The site on SSC5D, a soluble scavenger receptor cysteine-rich protein, posed a problem of mixed chemistry: its loops placed many carboxylates, which are costly to strip of water, beside an exposed tryptophan and isoleucine. A 64-residue minibinder had to accommodate both kinds of surface.

Target sequence: MGHNLFLFVCVGALRLVGGQHHCEGRVEMFSGSEWGTVCDDAWDLPDAQVVCRQLGCGEATAAREEAFFGPGTGTILLDNLKCTGAEASLQDCSHISWEVHNCDHSEDAGVTCSLS

Starting binder sequence: QPEEILRFLKRIIRLLQRKKREVRERMGSSEDERRYRYFKRLIKLFIDIYFDFKEEVERARAAQ

All structures were computed, and each effect came from comparing modelled interfaces rather than from measurement.

Initially, the binder's first helix ran from target Ile96 and Trp98 toward target Glu66, Asp104 and Glu107. Its second helix crossed target Asp40, Asp41 and Asp44 and reached target Lys82 and His95. Each trial altered the working design, meaning the best one so far, and every mutation was in the binder.

Trial 1 made Ile47→Val in the second helix, where isoleucine rested against target Ala42 and Asn80. The mutation was predicted to boost binding and was kept. Valine retained both partners, while binder Gln17 gained a hydrogen bond to target Asp79. The smaller side chain may have let the helices settle more favorably.

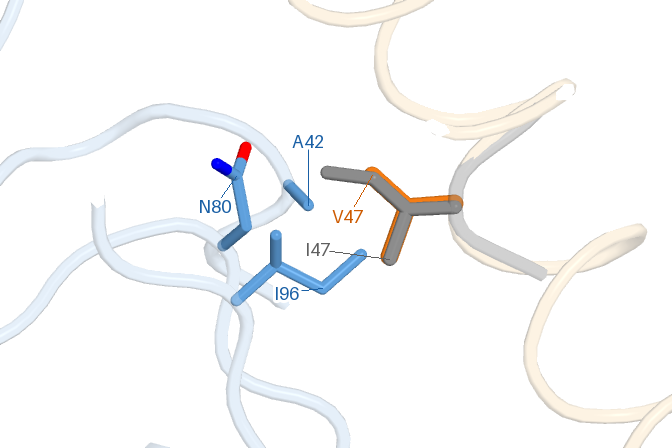
Ile47→Val beside target Ala42, Asn80 and Ile96, with the old side chain gray, the new one orange and target residues blue. In every panel, a dashed line is a polar contact in that particular model; the text follows the consensus of the predictions, so the two can differ.

Trial 2 combined Lys10→Leu/Arg14→Gln/Gln17→Asp/Glu22→Ala in the first helix. Lys10 and Arg14 lay against target Trp98, Gln17 hydrogen-bonded to target Asp41, Asp79, Asn80 and Trp98, and Glu22 had no regular partner. The variant was a poorer predicted binder. Asp17 traded that network for a bond to target Asn102 and sat near target Asp41, suggesting repulsion as one cause.

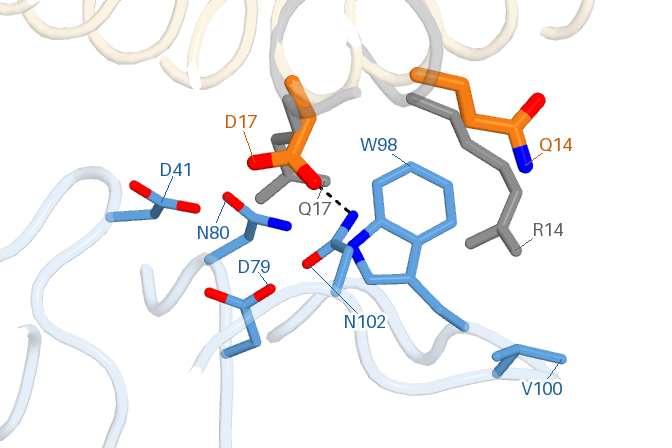
Gln17→Asp/Arg14→Gln with target Asp41, Asn80, Trp98 and Asn102.

Trial 3 introduced Arg14→His/Gln17→Ser/Arg21→Tyr, replacing the Gln17 network, an Arg14 bond to the backbone of target Val100, and Arg21 salt bridges to target Asp104 and Glu107. Predicted binding was essentially unchanged, and the set was not adopted. His14 still met target Trp98, Ser17 touched target Asn102, and Tyr21 covered target Asn102 and Cys103. New packing perhaps offset the lost polar contacts.

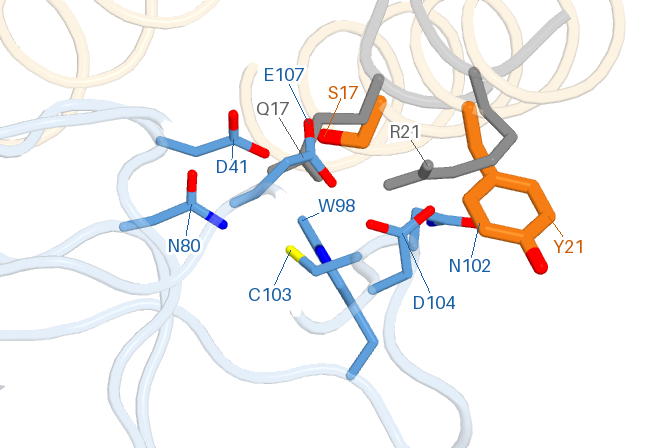
Gln17→Ser/Arg21→Tyr with target Asn102, Cys103, Asp104 and Glu107.

Trial 4 tested Ile13→Val/Ile43→Lys/Lys44→Leu/Phe51→Tyr. Ile13 grazed target Trp98, Ile43 touched target Asp41, Lys44 paired with target Asp44, and Phe51 lay among target Lys82, Ser94, His95 and Ile96. Predicted binding diminished sharply. The binder could not be placed reliably, so contacts offered no explanation.

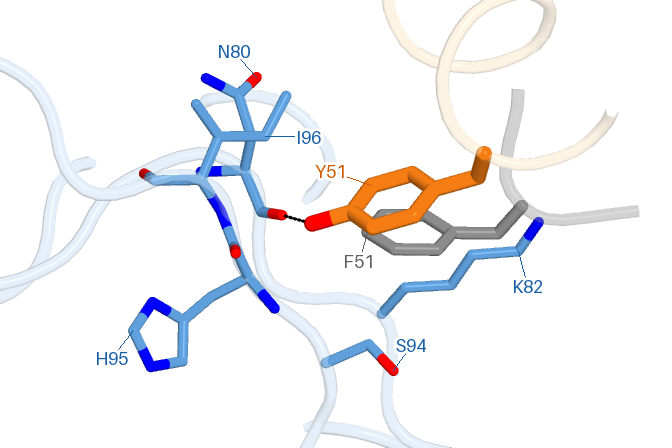
Phe51→Tyr with target Lys82, Ser94, His95 and Ile96.

Trial 5 made Arg14→Glu/Lys20→Tyr/Arg21→Lys/Ile43→Val. Arg14 had leaned on target Trp98 and Ile43 on target Asp41, while Lys20 and Arg21 between them paired with target Asp41, Asp104 and Glu107. This was a much poorer predicted binder. Tyr20 offered hydrogen bonds in place of salt bridges, and Lys21 reached only target Asn102. Weaker compensation of the target's charge probably contributed.

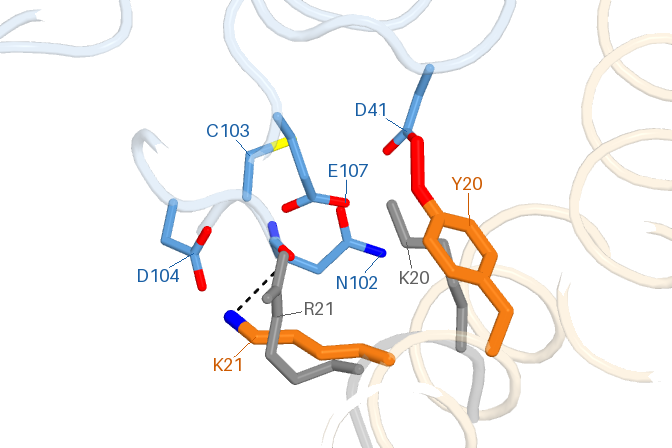
Arg21→Lys/Lys20→Tyr with target Asp41, Asn102, Asp104 and Glu107.

Trial 6 isolated Arg21→Tyr, replacing the arginine that bridged target Asp104 and Glu107. It was predicted to diminish binding. Tyrosine contacted only target Asn102, apparently too little to repay the lost salt bridges in this setting.

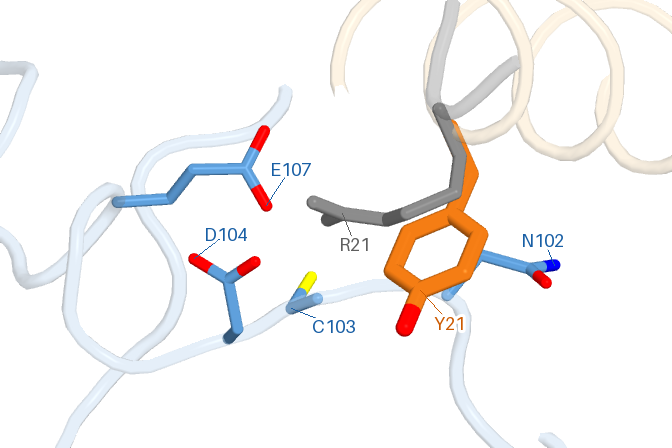
Arg21→Tyr with target Asn102, Cys103, Asp104 and Glu107.

Trial 7 applied Pro2→Ala/Arg14→Gln/Gln17→Leu. Pro2 had no lasting contact, Arg14 bonded to the target Val100 backbone, and Gln17 held its polar network. A poorer predicted binder resulted. Leu17 fitted against target Asp41, Trp98 and Asn102 but could not hydrogen-bond to them, a plausible cost. The backbone bond also disappeared, as did the bridge from binder Arg21 to target Asp104.

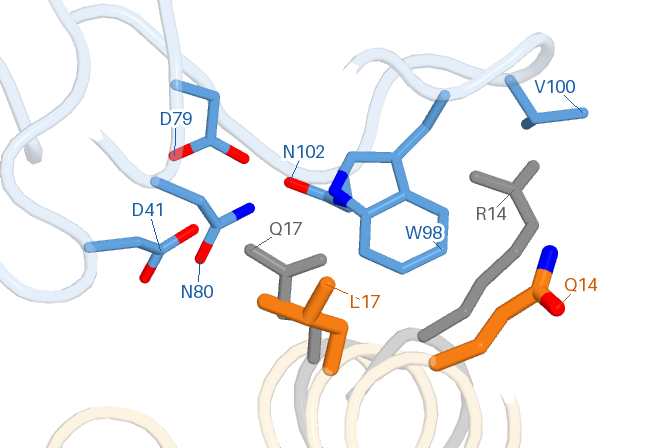
Gln17→Leu/Arg14→Gln with target Asp41, Trp98, Val100 and Asn102.

Trial 8 combined Gln17→Ser/Arg21→Tyr/Glu25→Lys. Gln17 and Arg21 had engaged target Asp41 and Asp104, respectively, among others, whereas Glu25 had no stable partner. The set was predicted to boost binding and entered the working design. Ser17 met target Asn102, Tyr21 covered target Asn102 and Cys103, and binder Lys20 gained a bond to the target Asn102 backbone. Similar contacts had brought no gain in trial 3, so the difference may have come from removing Glu25 near an acidic target or from retaining Arg14.

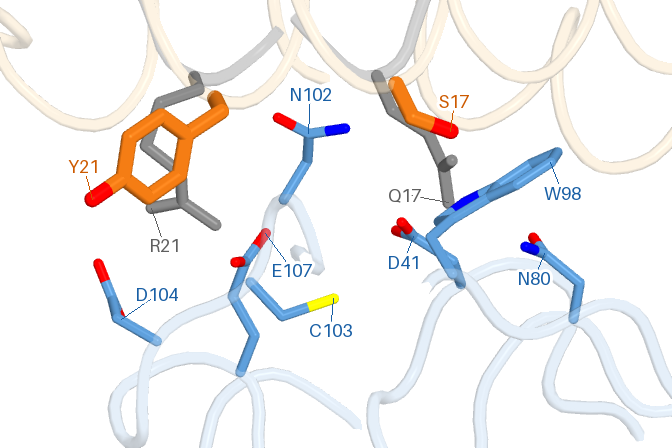
Arg21→Tyr/Gln17→Ser with target Asp41, Asn102, Cys103 and Asp104.

Trial 9 tested Arg18→Tyr/Arg24→Val/Ile43→Val. Arg18 brushed target Asn102, Arg24 paired with target Glu66 and hydrogen-bonded to target Ser106, and Ile43 touched target Asp41. The variant was a far poorer predicted binder. Tyr18 and Val43 preserved the old contacts, but Val24 merely rested on target Glu107, making the loss of Arg24 the likeliest cause.

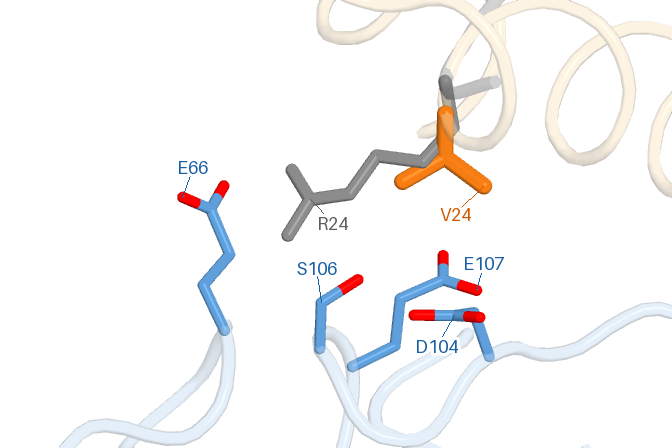
Arg24→Val with target Glu66, Ser106 and Glu107.

Trial 10 introduced Lys10→Tyr/Ser17→Ala/Tyr21→Pro/Asp48→Asn. Lys10 had contacted target Ile96 and Trp98, Ser17 and Tyr21 had met target Asn102, and Asp48 had paired with target Lys82. These mutations were predicted to diminish binding greatly. No dependable complex emerged, although proline, which lacks a backbone amide hydrogen, may have disrupted the first helix.

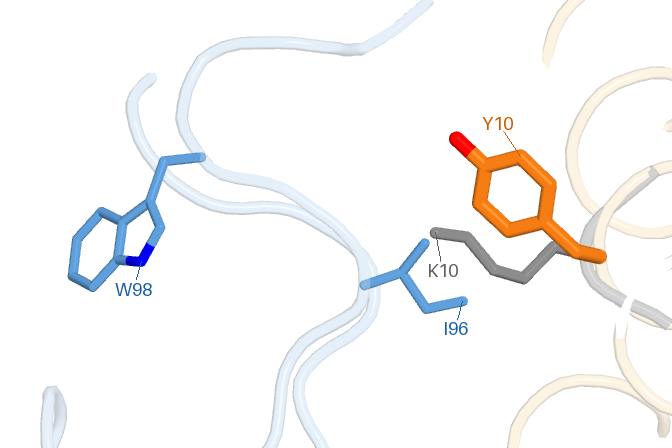
Lys10→Tyr with target Ile96 and Trp98.

Trial 11 made Lys20→Tyr/Tyr21→Leu/Asp48→Trp/Phe51→Gln. Lys20 had bridged target Asp41 and Glu107, Tyr21 had covered target Cys103, and Asp48 and Phe51 had both met target Lys82. Predicted binding was again much diminished, and the binder's position was uncertain. Removing salt bridges and aromatic packing together could have loosened both helices' hold.

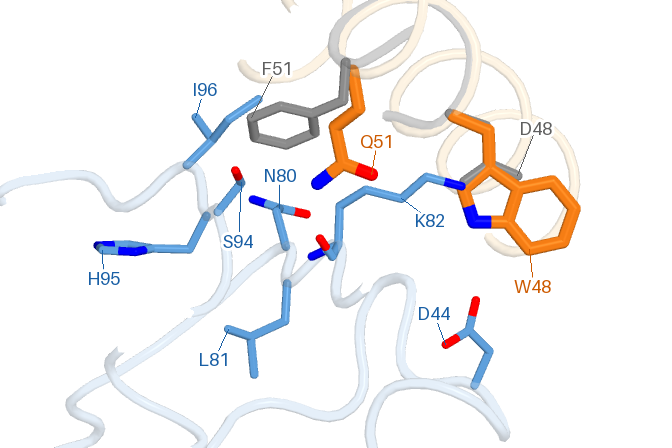
Phe51→Gln/Asp48→Trp, overlaid on the working design's pose, with target Asp44, Lys82, His95 and Ile96.

Trial 12 applied Lys20→His/Tyr21→Phe/Arg24→Tyr to the stretch facing target Asp41, Glu66, Asn102 and Glu107. It gave a much poorer predicted binder, with no trustworthy arrangement to inspect. Largely neutral rings were presumably poor substitutes for flexible cations among these carboxylates.

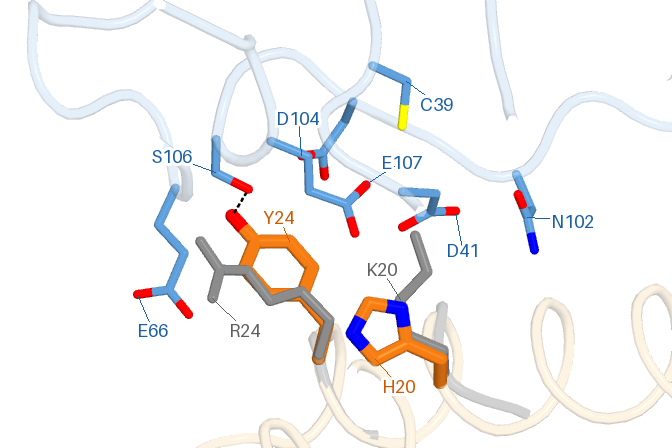
Arg24→Tyr/Lys20→His with target Asp41, Glu66, Ser106 and Glu107.

Trial 13 made only Arg24→Glu, at the contact with target Glu66 and Ser106. The charge reversal was predicted to diminish binding severely. Glutamate kept a hydrogen bond to target Ser106 but lost the salt bridge and approached target Asp104 and Glu107. Together with the valine and tyrosine variants, this suggested a need for positive charge here.

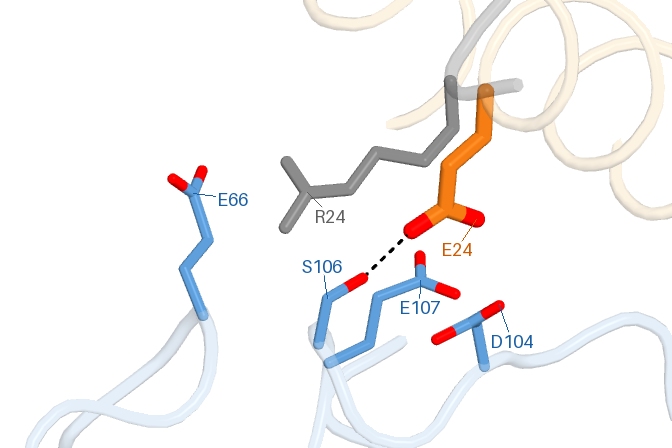
Arg24→Glu with target Glu66, Asp104, Ser106 and Glu107.

Trial 14 combined Lys10→Leu/Ile13→Thr/Arg14→His/Lys25→Leu. The first three residues had flanked target Trp98, while Lys25 had no consistent contact. The variant was a better predicted binder and became the working design. Leu10 lay on target Ile96, Thr13 and His14 met target Trp98, and binder Ser17 gained a hydrogen bond to target Asn102. This nonpolar patch apparently did not require long cationic side chains, though no single mutation could be credited.

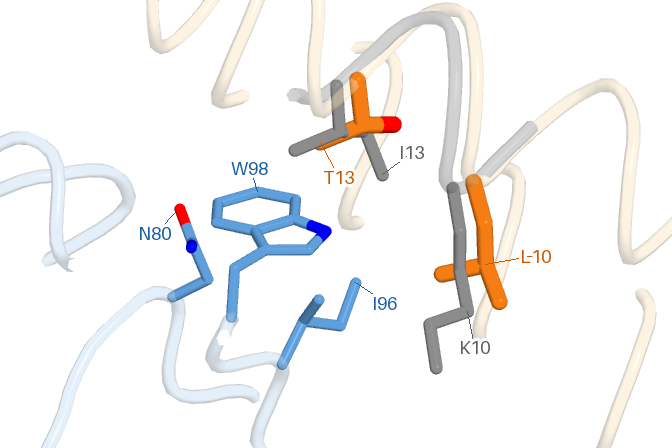
Lys10→Leu/Ile13→Thr with target Asn80, Ile96 and Trp98.

Trial 15 tested Arg37→Ala at a second-helix position with no regular target partner. Predicted binding stayed about level, and arginine was retained. Alanine likewise made no lasting contact, consistent with a position outside the interface.

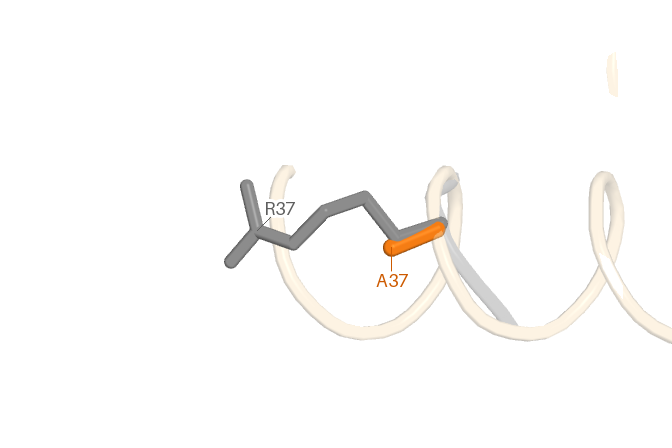
Arg37→Ala, with no target residue near enough to be drawn.

Trial 16 introduced Lys40→Leu/Lys44→Glu/Asp48→Glu. Binder Lys40 had paired with target Asp40 and Asp41, binder Lys44 with target Asp44, and binder Asp48 with target Lys82. A far poorer predicted binder resulted, and its placement was unresolved. Removing both lysines and adding an acid probably left the target's aspartates uncompensated.

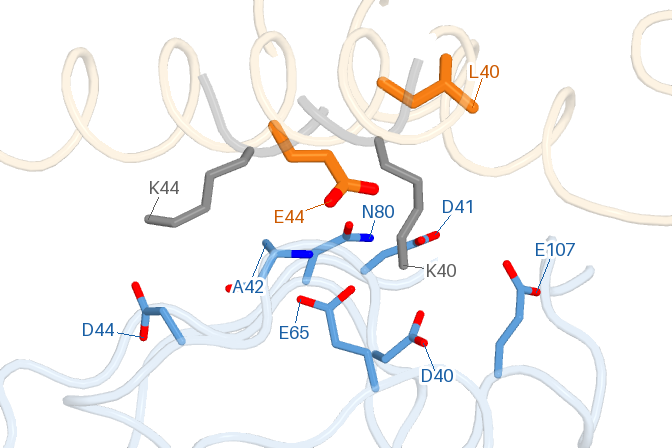
Lys40→Leu/Lys44→Glu, overlaid on the working design's pose, with target Asp40, Asp41 and Asp44.

Trial 17 made His14→Gln/Lys20→Asn/Lys40→Tyr/Phe51→Glu. His14 had touched target Trp98, both lysines had paired with target Asp41, and Phe51 had nestled against target His95 and Ile96. The set was predicted to diminish binding steeply. Without a reliable geometry, lost charge pairing and lost aromatic packing both remained possible causes.

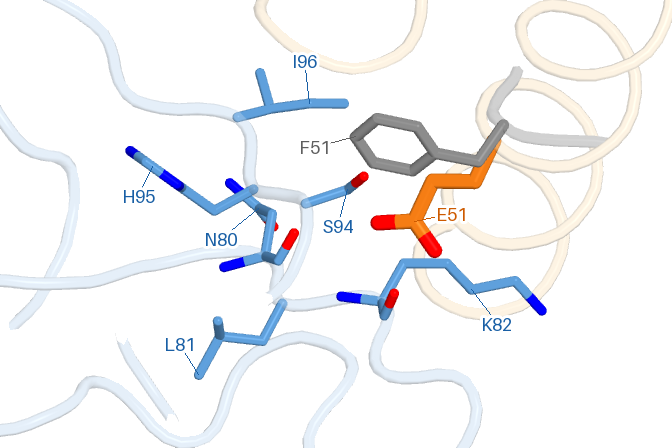
Phe51→Glu, overlaid on the working design's pose, with target Lys82, Ser94, His95 and Ile96.

Trial 18 tested Gln1→Gly at the binder's amino terminus, which had no persistent target contact. It left predicted binding much the same and was not kept. Glycine also found no partner, which probably explained the indifference.

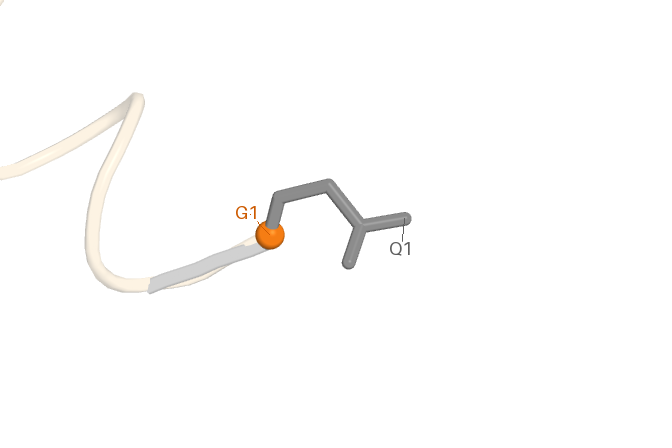
Gln1→Gly, with no target residue close enough to be shown.

The best design overall came from trial 14 and was a far better predicted binder than the start, with a confidently modelled interface. It carried Lys10→Leu/Ile13→Thr/Arg14→His/Gln17→Ser/Arg21→Tyr/Glu25→Leu/Ile47→Val.

Final binder sequence: QPEEILRFLLRITHLLSRKKYEVRLRMGSSEDERRYRYFKRLIKLFVDIYFDFKEEVERARAAQ

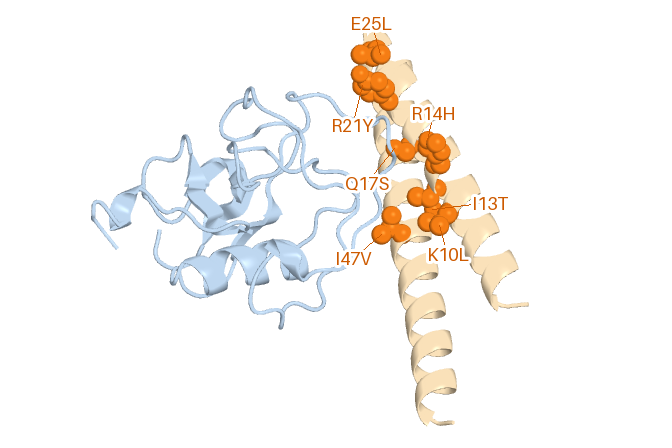
The final complex, with the target pale blue, the binder pale orange and side chains that differ from the start as orange spheres.

Overall, the predictions favored cations placed directly against the target's acids: binder Arg24 at target Glu66, binder Lys20 between target Asp41 and Glu107, and binder Lys40 and Lys44 along target Asp40, Asp41 and Asp44. Of these, only Arg24 was tested alone. Around target Ile96 and Trp98, they favored largely uncharged binder Leu10, Thr13 and His14 as a group. Binder Tyr21 suited target Asn102 and Cys103 when accompanied by the small Ser17, and the compact binder Val47 suited target Ala42 and Asn80. Binder Phe51 supplied aromatic packing beside target His95 and Ile96, and every set that replaced it fared badly. The predictions argued against acids facing the target's carboxylates, neutral replacements for those four cations and, more tentatively, proline within the first helix.